Side-chain changes in a minibinder against bacterial ACR

The target is ACR, a bacterial protein, and the sequence used here may cover just one domain of it. Its site has two main parts: a hydrophobic helix, and a largely loop-built patch where aromatic side chains sit beside polar and basic ones.

Target sequence: MRGHEKLGHQKLSQKKLRHKKLDHQKLGHNKLSHQKLGHKKLGPLTFFLALAAALISSSSYQGLAMMPTVKLGDQDVKLEVAQTDKEIQQGLMFRTSLPETQGMVFLFKPPRPVAFWMYNCFINLDMLFVKDGKIVKISHNVPPCKSTNPDECPRYPSEGTVEVSEVIEVAGGYCKRHGVKEGDTVTFDFSK

Starting binder, with 63 residues in three helices: NKIEKMLRISELLANELGVDEDDMEFFIMFMVREAREQGKDVLDLSNEEIIAMYKQFKELRNR

This is the structural model for those sequences.
Amino acid sequence: MRGHEKLGHQKLSQKKLRHKKLDHQKLGHNKLSHQKLGHKKLGPLTFFLALAAALISSSSYQGLAMMPTVKLGDQDVKLEVAQTDKEIQQGLMFRTSLPETQGMVFLFKPPRPVAFWMYNCFINLDMLFVKDGKIVKISHNVPPCKSTNPDECPRYPSEGTVEVSEVIEVAGGYCKRHGVKEGDTVTFDFSK
Amino acid sequence: NKIEKMLRISELLANELGVDEDDMEFFIMFMVREAREQGKDVLDLSNEEIIAMYKQFKELRNR
């Protein structure tokens, strides 16, 4: 269950993580719905390791680099890049603001069908779904998902999954304010 | 000194706030990000700041 989700279908119908997964998962199914039964109490060592991992992850790729820009309508937007599964899962979760000159690009190599959500997001976003250098779909001014159950969060685009090479997220309402439309060409400039 | 700060925060999250498994990774991400937006090292946050951040986080998630 991961923030700005990706795919797939199979899963496509859901998730998971199993479901909450499986994985580390879960069988006692109702754990999931009622979770919290047997609610695990984590010790300080677990938090210590998670904090250490977060510090290592946050320093490793954001300082690389180059944040590409893209011209969207009448201005350039500087993009954080999400490439790994973890970066894509995190997306713009937990951000309390996003300037109009900033956004995030999610990279899908090879292109694949995606459905995005606003779980753990706190601000409205525009989602631009891109394939072959063109915006094929825009989900405008998408609100945060207020549910604590991610399975209740709407998926975008609302019409179903869309095959993309990239997704761009920018401040909610950006595309209408700046004249960005489906069919527009996008070109990422990595030189700056 | 850095390890001592990490232990302090870890004990706060585990023992005083009782942050559960579902919130752990997400709150740590939120806390690190909020500190960076304030121009602070997350390890230098006071317990009072972390408690206030957790309250904000829970309000935003549980609305």

At the start, binder helix 1 and part of helix 2 cover the target helix around F47, F48 and L51. The rest of helix 2 joins helix 3 against target F94, R95, N120 and F122. Nothing here is measured: every structure and outcome is a prediction. Each mutant is made from the best design so far, called the current lead, and compared with it.

For binding to the target, I9L+D20P is predicted to be neutral. In helix 1, leucine rests on target L51 as isoleucine did. In the following loop, proline gives up the aspartate's hydrogen bond and packing with target H39, which suggests that this contact is dispensable. The starting design remains the lead.

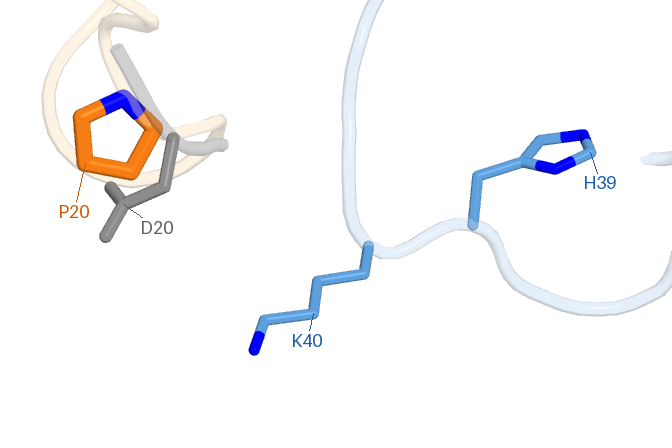
D20P beside target H39 and K40, with the old side chain gray, the new one orange and target residues blue. The close-ups each come from a single predicted structure, whose polar contacts are dashed; the discussion ignores those that don't recur across predictions.

The interaction made by R33I+R63A is predicted to gain strength over the current lead. Binder R33 in helix 2 lay against target R95, and the terminal R63 lay near target K146. Now I33 packs against target F94, while A63 only grazes K146. Less repulsion between positive charges and added hydrophobic contact are plausible causes, though the substitutions cannot be credited separately. Both are carried forward.

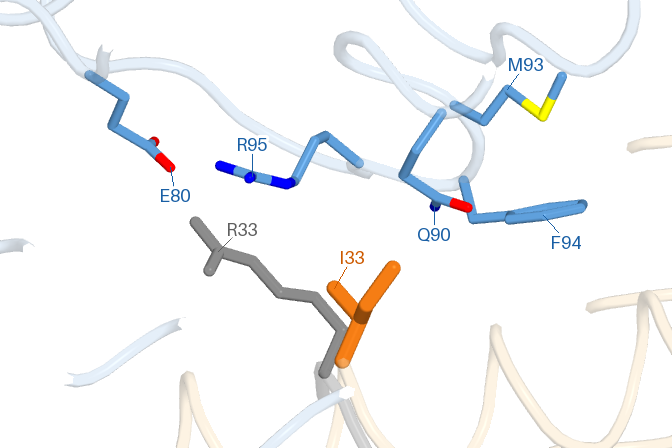
R33I among target Q90, M93, F94 and R95.

Set against the current lead, I3L+A14Y+M24W is predicted to bind worse. In helix 1, L3 meets target F48 more fully, and Y14 keeps alanine's contacts with target G43, P44 and F47. In helix 2, W24 loses methionine's contact with target L42, while binder S10 leaves target P44. The larger rings may crowd a close fit, and the mutant is dropped.

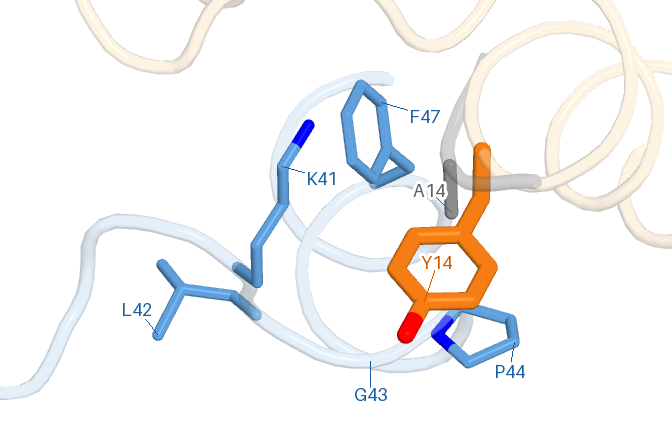
A14Y beside target G43, P44 and F47.

F30V is expected to be detrimental to binding. The helix 2 phenylalanine spans target F94, T96 and F122, whereas valine reaches only F94, and binder F57 loses F94 too. New contacts elsewhere, including binder F26 with target F122, apparently cannot replace the ring. F30 stays.

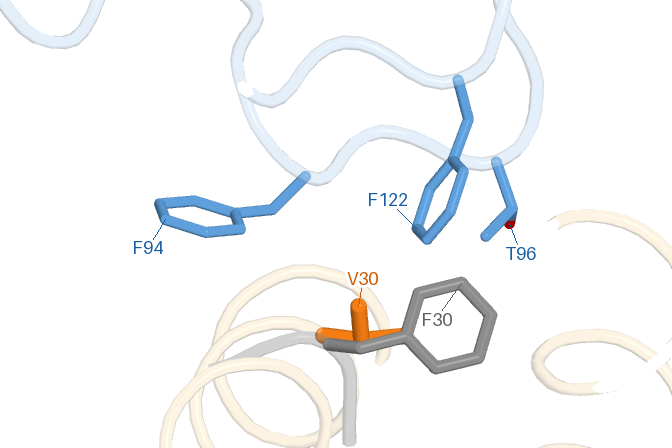
F30V with target F94, T96 and F122.

With Q56F, the modelled interaction loses strength against the current lead. The helix 3 glutamine only brushed target T96, and phenylalanine settles against it, while distant binder S10 loses target P44. The local contacts do not explain the decline. Q56 is kept.

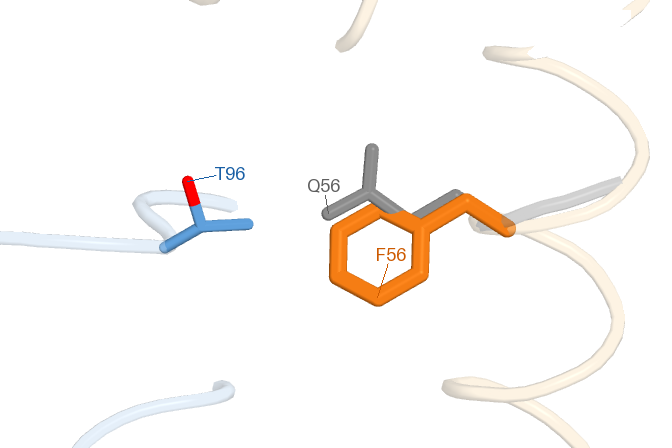
Q56F beside target T96, with the old binder laid onto the new pose.

Compared with the current lead, M24V+F26N is computed to be about equivalent. In helix 2, M24 covered target L42, T46, F47 and A50, but valine retains only F47. N26 keeps target F94, gives up Y119 and exchanges packing on N120 for a hydrogen bond. Binder A63 also gains a backbone hydrogen bond to target K146. Gains and losses may cancel, and neither substitution is adopted.

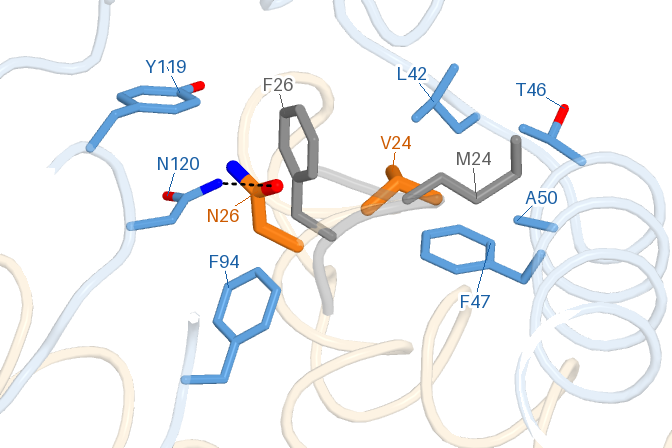
M24V and F26N with target L42, F47, F94, Y119 and N120.

For binding, N15D+E37D is predicted to be neutral. N15 in helix 1 skims target K41 and P44, and D15 still skims P44. In helix 2, shortening E37 removes faint contacts with target R95 and S97. Little contact seems to be at stake, and the lead is unchanged.

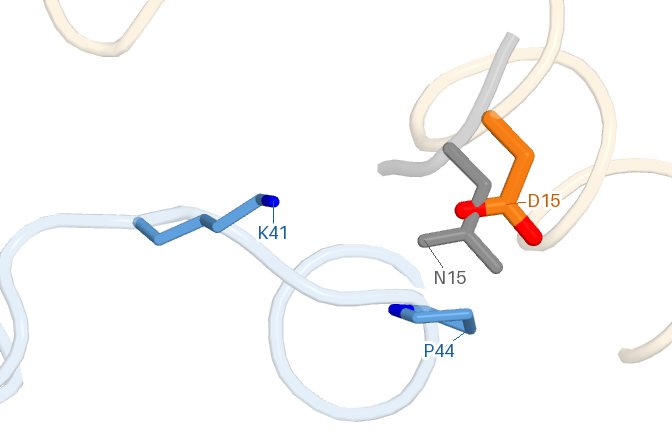
N15D near target K41 and P44.

The F26P mutant roughly keeps the predicted strength of the current lead. Proline holds on to target F94 but loses Y119 and N120, and binder F57 also comes off F94. The aromatic ring at position 26 thus appears dispensable, although proline is not adopted.

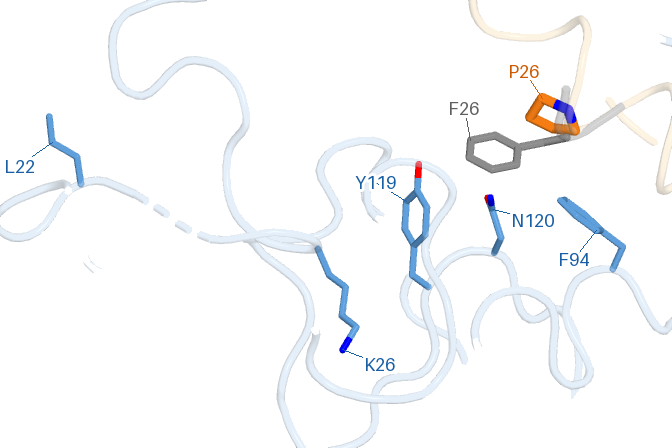
F26P with target F94, Y119 and N120.

Against the current lead, F30N+R36K+L60Q is predicted to be far worse and is discarded. In the lead, binder F30 and L60 both cover target F122, while binder R36 lies against target Y61 and near R95. The mutant cannot be placed reliably on the target, so its contacts are unknown. Making hydrophobic positions polar is a likely cause, in keeping with the cost of losing the ring in F30V.

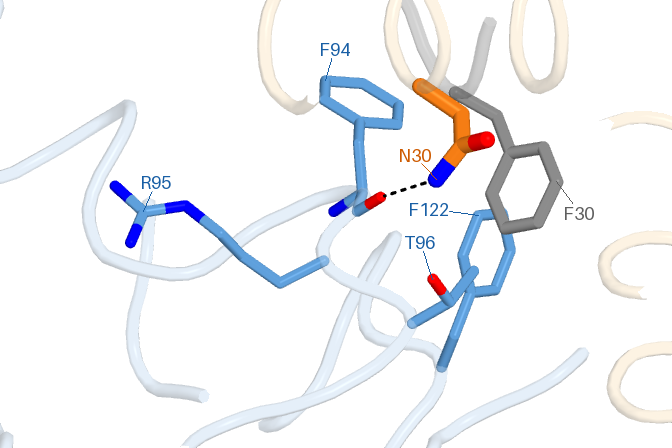
F30N with target F94, R95, T96 and F122.

For binding to the target, F26D is predicted to be beneficial. Aspartate still touches target F94, and trades the ring's packing on Y119 and N120 for a hydrogen bond to N120. Binder R61 also recovers the bond to N120 that it made in the starting design. This shared hold may explain the gain: N26, tested alongside M24V, bonded to N120 without bringing in R61. D26 joins the lead.

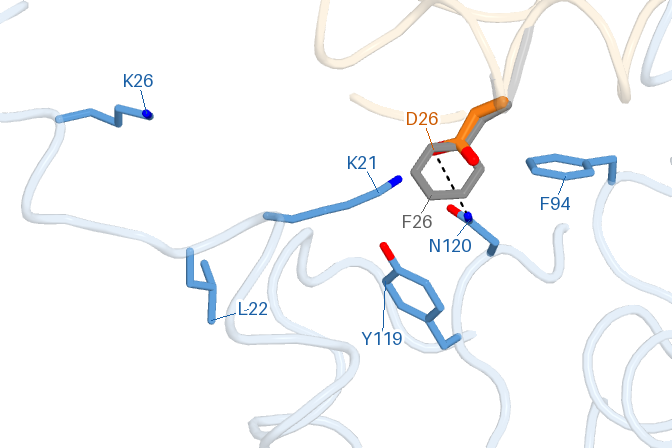
F26D with target K21, K26, F94, Y119 and N120.

The interaction made by I9W loses a great deal of predicted strength. Tryptophan meets target L51 just as isoleucine did, but binder M6 loses target L55. Since leucine was tolerated here alongside D20P, the bulky indole may disturb how the helices fit together. I9 stays.

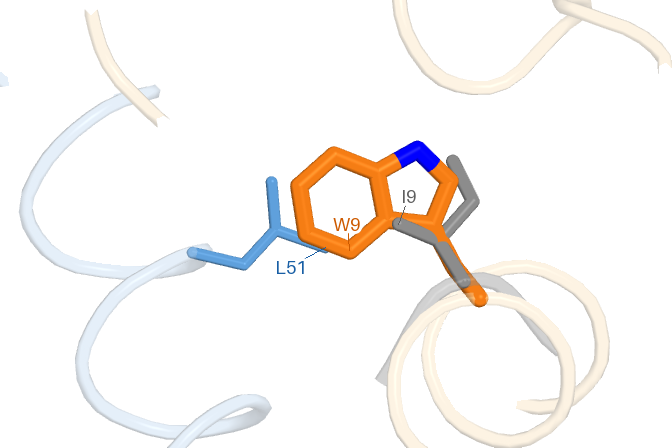
I9W beside target L51.

Relative to the current lead, R61L is computed to bind worse. Leucine preserves this helix 3 position's contact with target F122 but cannot hydrogen bond to N120 through its side chain. That supports a role for the polar contact, and R61 is retained.

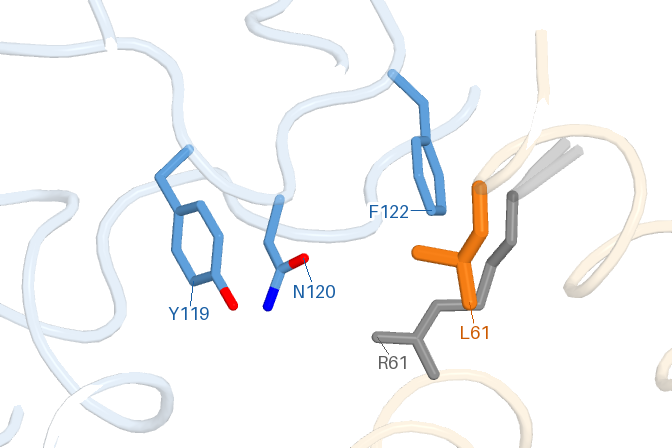
R61L with target Y119, N120 and F122.

D26P+I33Q+R36E is expected to be highly detrimental to binding. P26 touches target F94 and N120 without the aspartate's hydrogen bond. Q33 leaves F94 to bond with target R95, and E36 removes a like charge near R95 but scarcely reaches target Q62. Binder R61 also loses target F122. The losses seem to outweigh any benefit around R95, and all three substitutions are dropped.

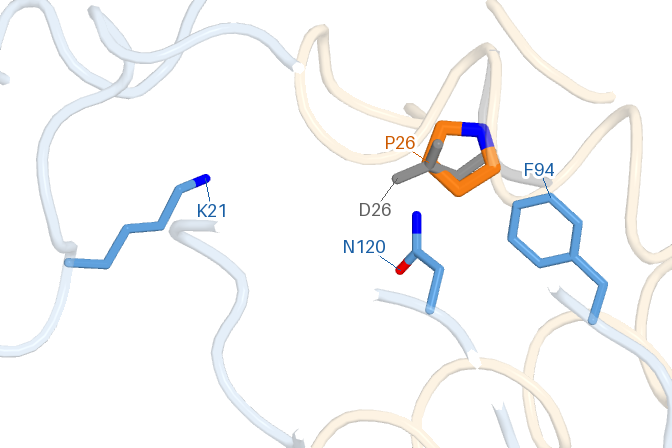
D26P with target K21, F94 and N120.

With L7M+V32I+A63R, the modelled interaction gains strength over the current lead. M7 lies on target F48 as leucine did. V32 in helix 2 only grazed target A54 and S58, whereas the longer isoleucine sits against A54 and L55. R63 trades alanine's backbone bond to target K146 for contact with T148. Better filling at position 32 is a plausible reason, but no mutant isolates it. All three are carried forward.

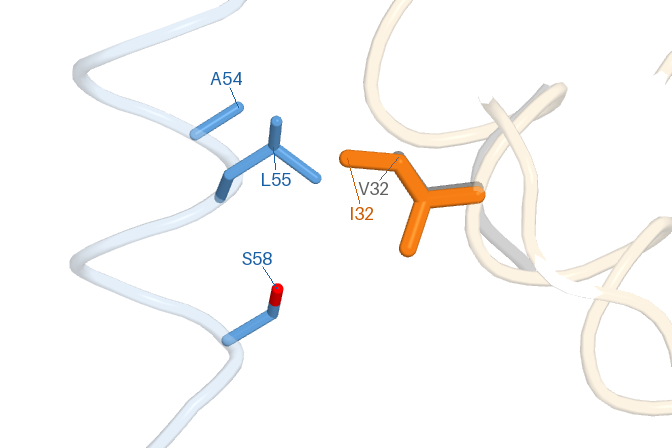
V32I beside target A54, L55 and S58.

Set against the current lead, D26I is predicted to bind far worse. Isoleucine touches target F94 and N120 but loses the hydrogen bond, and binder R61 loses both its bond to N120 and its contact with target F122. D26 therefore seems to help organize this corner of the interface, and it stays.

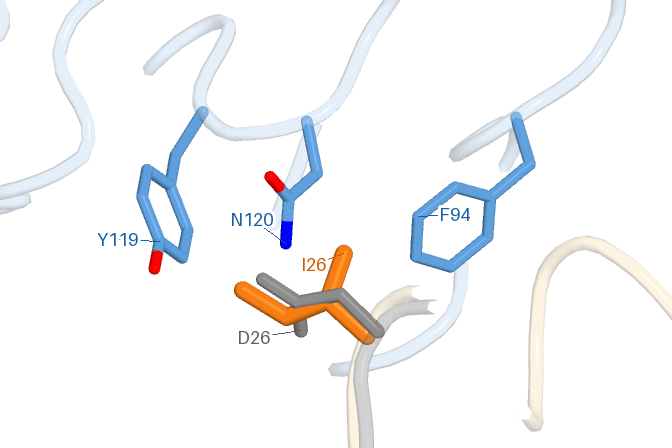
D26I with target F94, Y119 and N120.

For binding, S10L+I32Y+R63L is predicted to be strongly detrimental. In helix 1, L10 lacks serine's hydrogen bond to the target F48 backbone and its contact with P44. Y32 meets target S58 instead of A54 and L55, and L63 lets go of target T148. The binder shifts: its M29 reaches target Q90, but its M6, M7 and I9 lose target L55, F48 and L51 respectively. Extra bulk at position 10, 32 or both may displace it. The mutant is discarded.

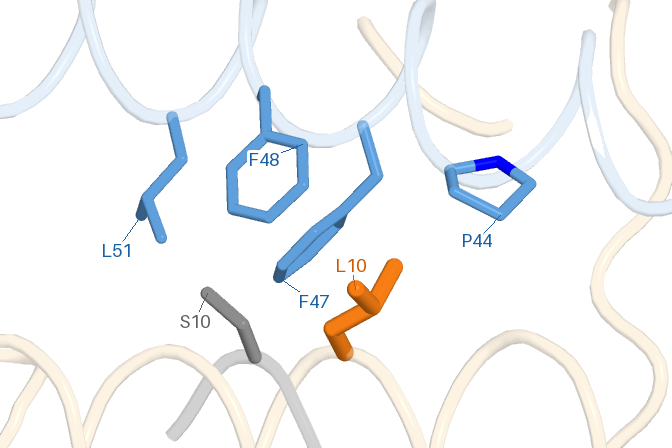
S10L with target P44, F47, F48 and L51.

The best design overall carries L7M+F26D+V32I+R33I, with position 63 back at its original arginine. It is predicted to bind far better than the start, and its interface is modelled with confidence.

Final sequence: NKIEKMMRISELLANELGVDEDDMEDFIMFMIIEAREQGKDVLDLSNEEIIAMYKQFKELRNR

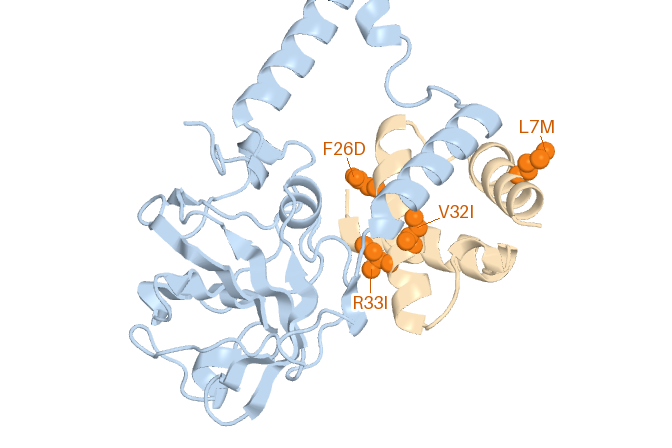
The final complex, with the target pale blue, the binder pale orange and side chains that differ from the start as orange spheres.

Against the target helix from F47 to L55, the predictions favor moderately sized hydrophobic side chains, as at binder M6, M7, I9, M24, I28 and I32, with small residues at S10 and A14. Every mutant that brings an aromatic ring to this face fares worse, though only I9W tests that alone.

At target F94 and F122, the predictions favor the ring of binder F30, surrounded by hydrophobic I33, F57 and L60. Target N120 is best served by the hydrogen-bonding side chains of binder D26 and R61, and the final model adds polar links from binder E34 to target T96 and from binder E37 to target R95. The changes to avoid are shrinking F30, putting phenylalanine at position 56, replacing D26 or R61 with hydrophobic residues and, more tentatively, placing a positive charge at position 33 beside target R95.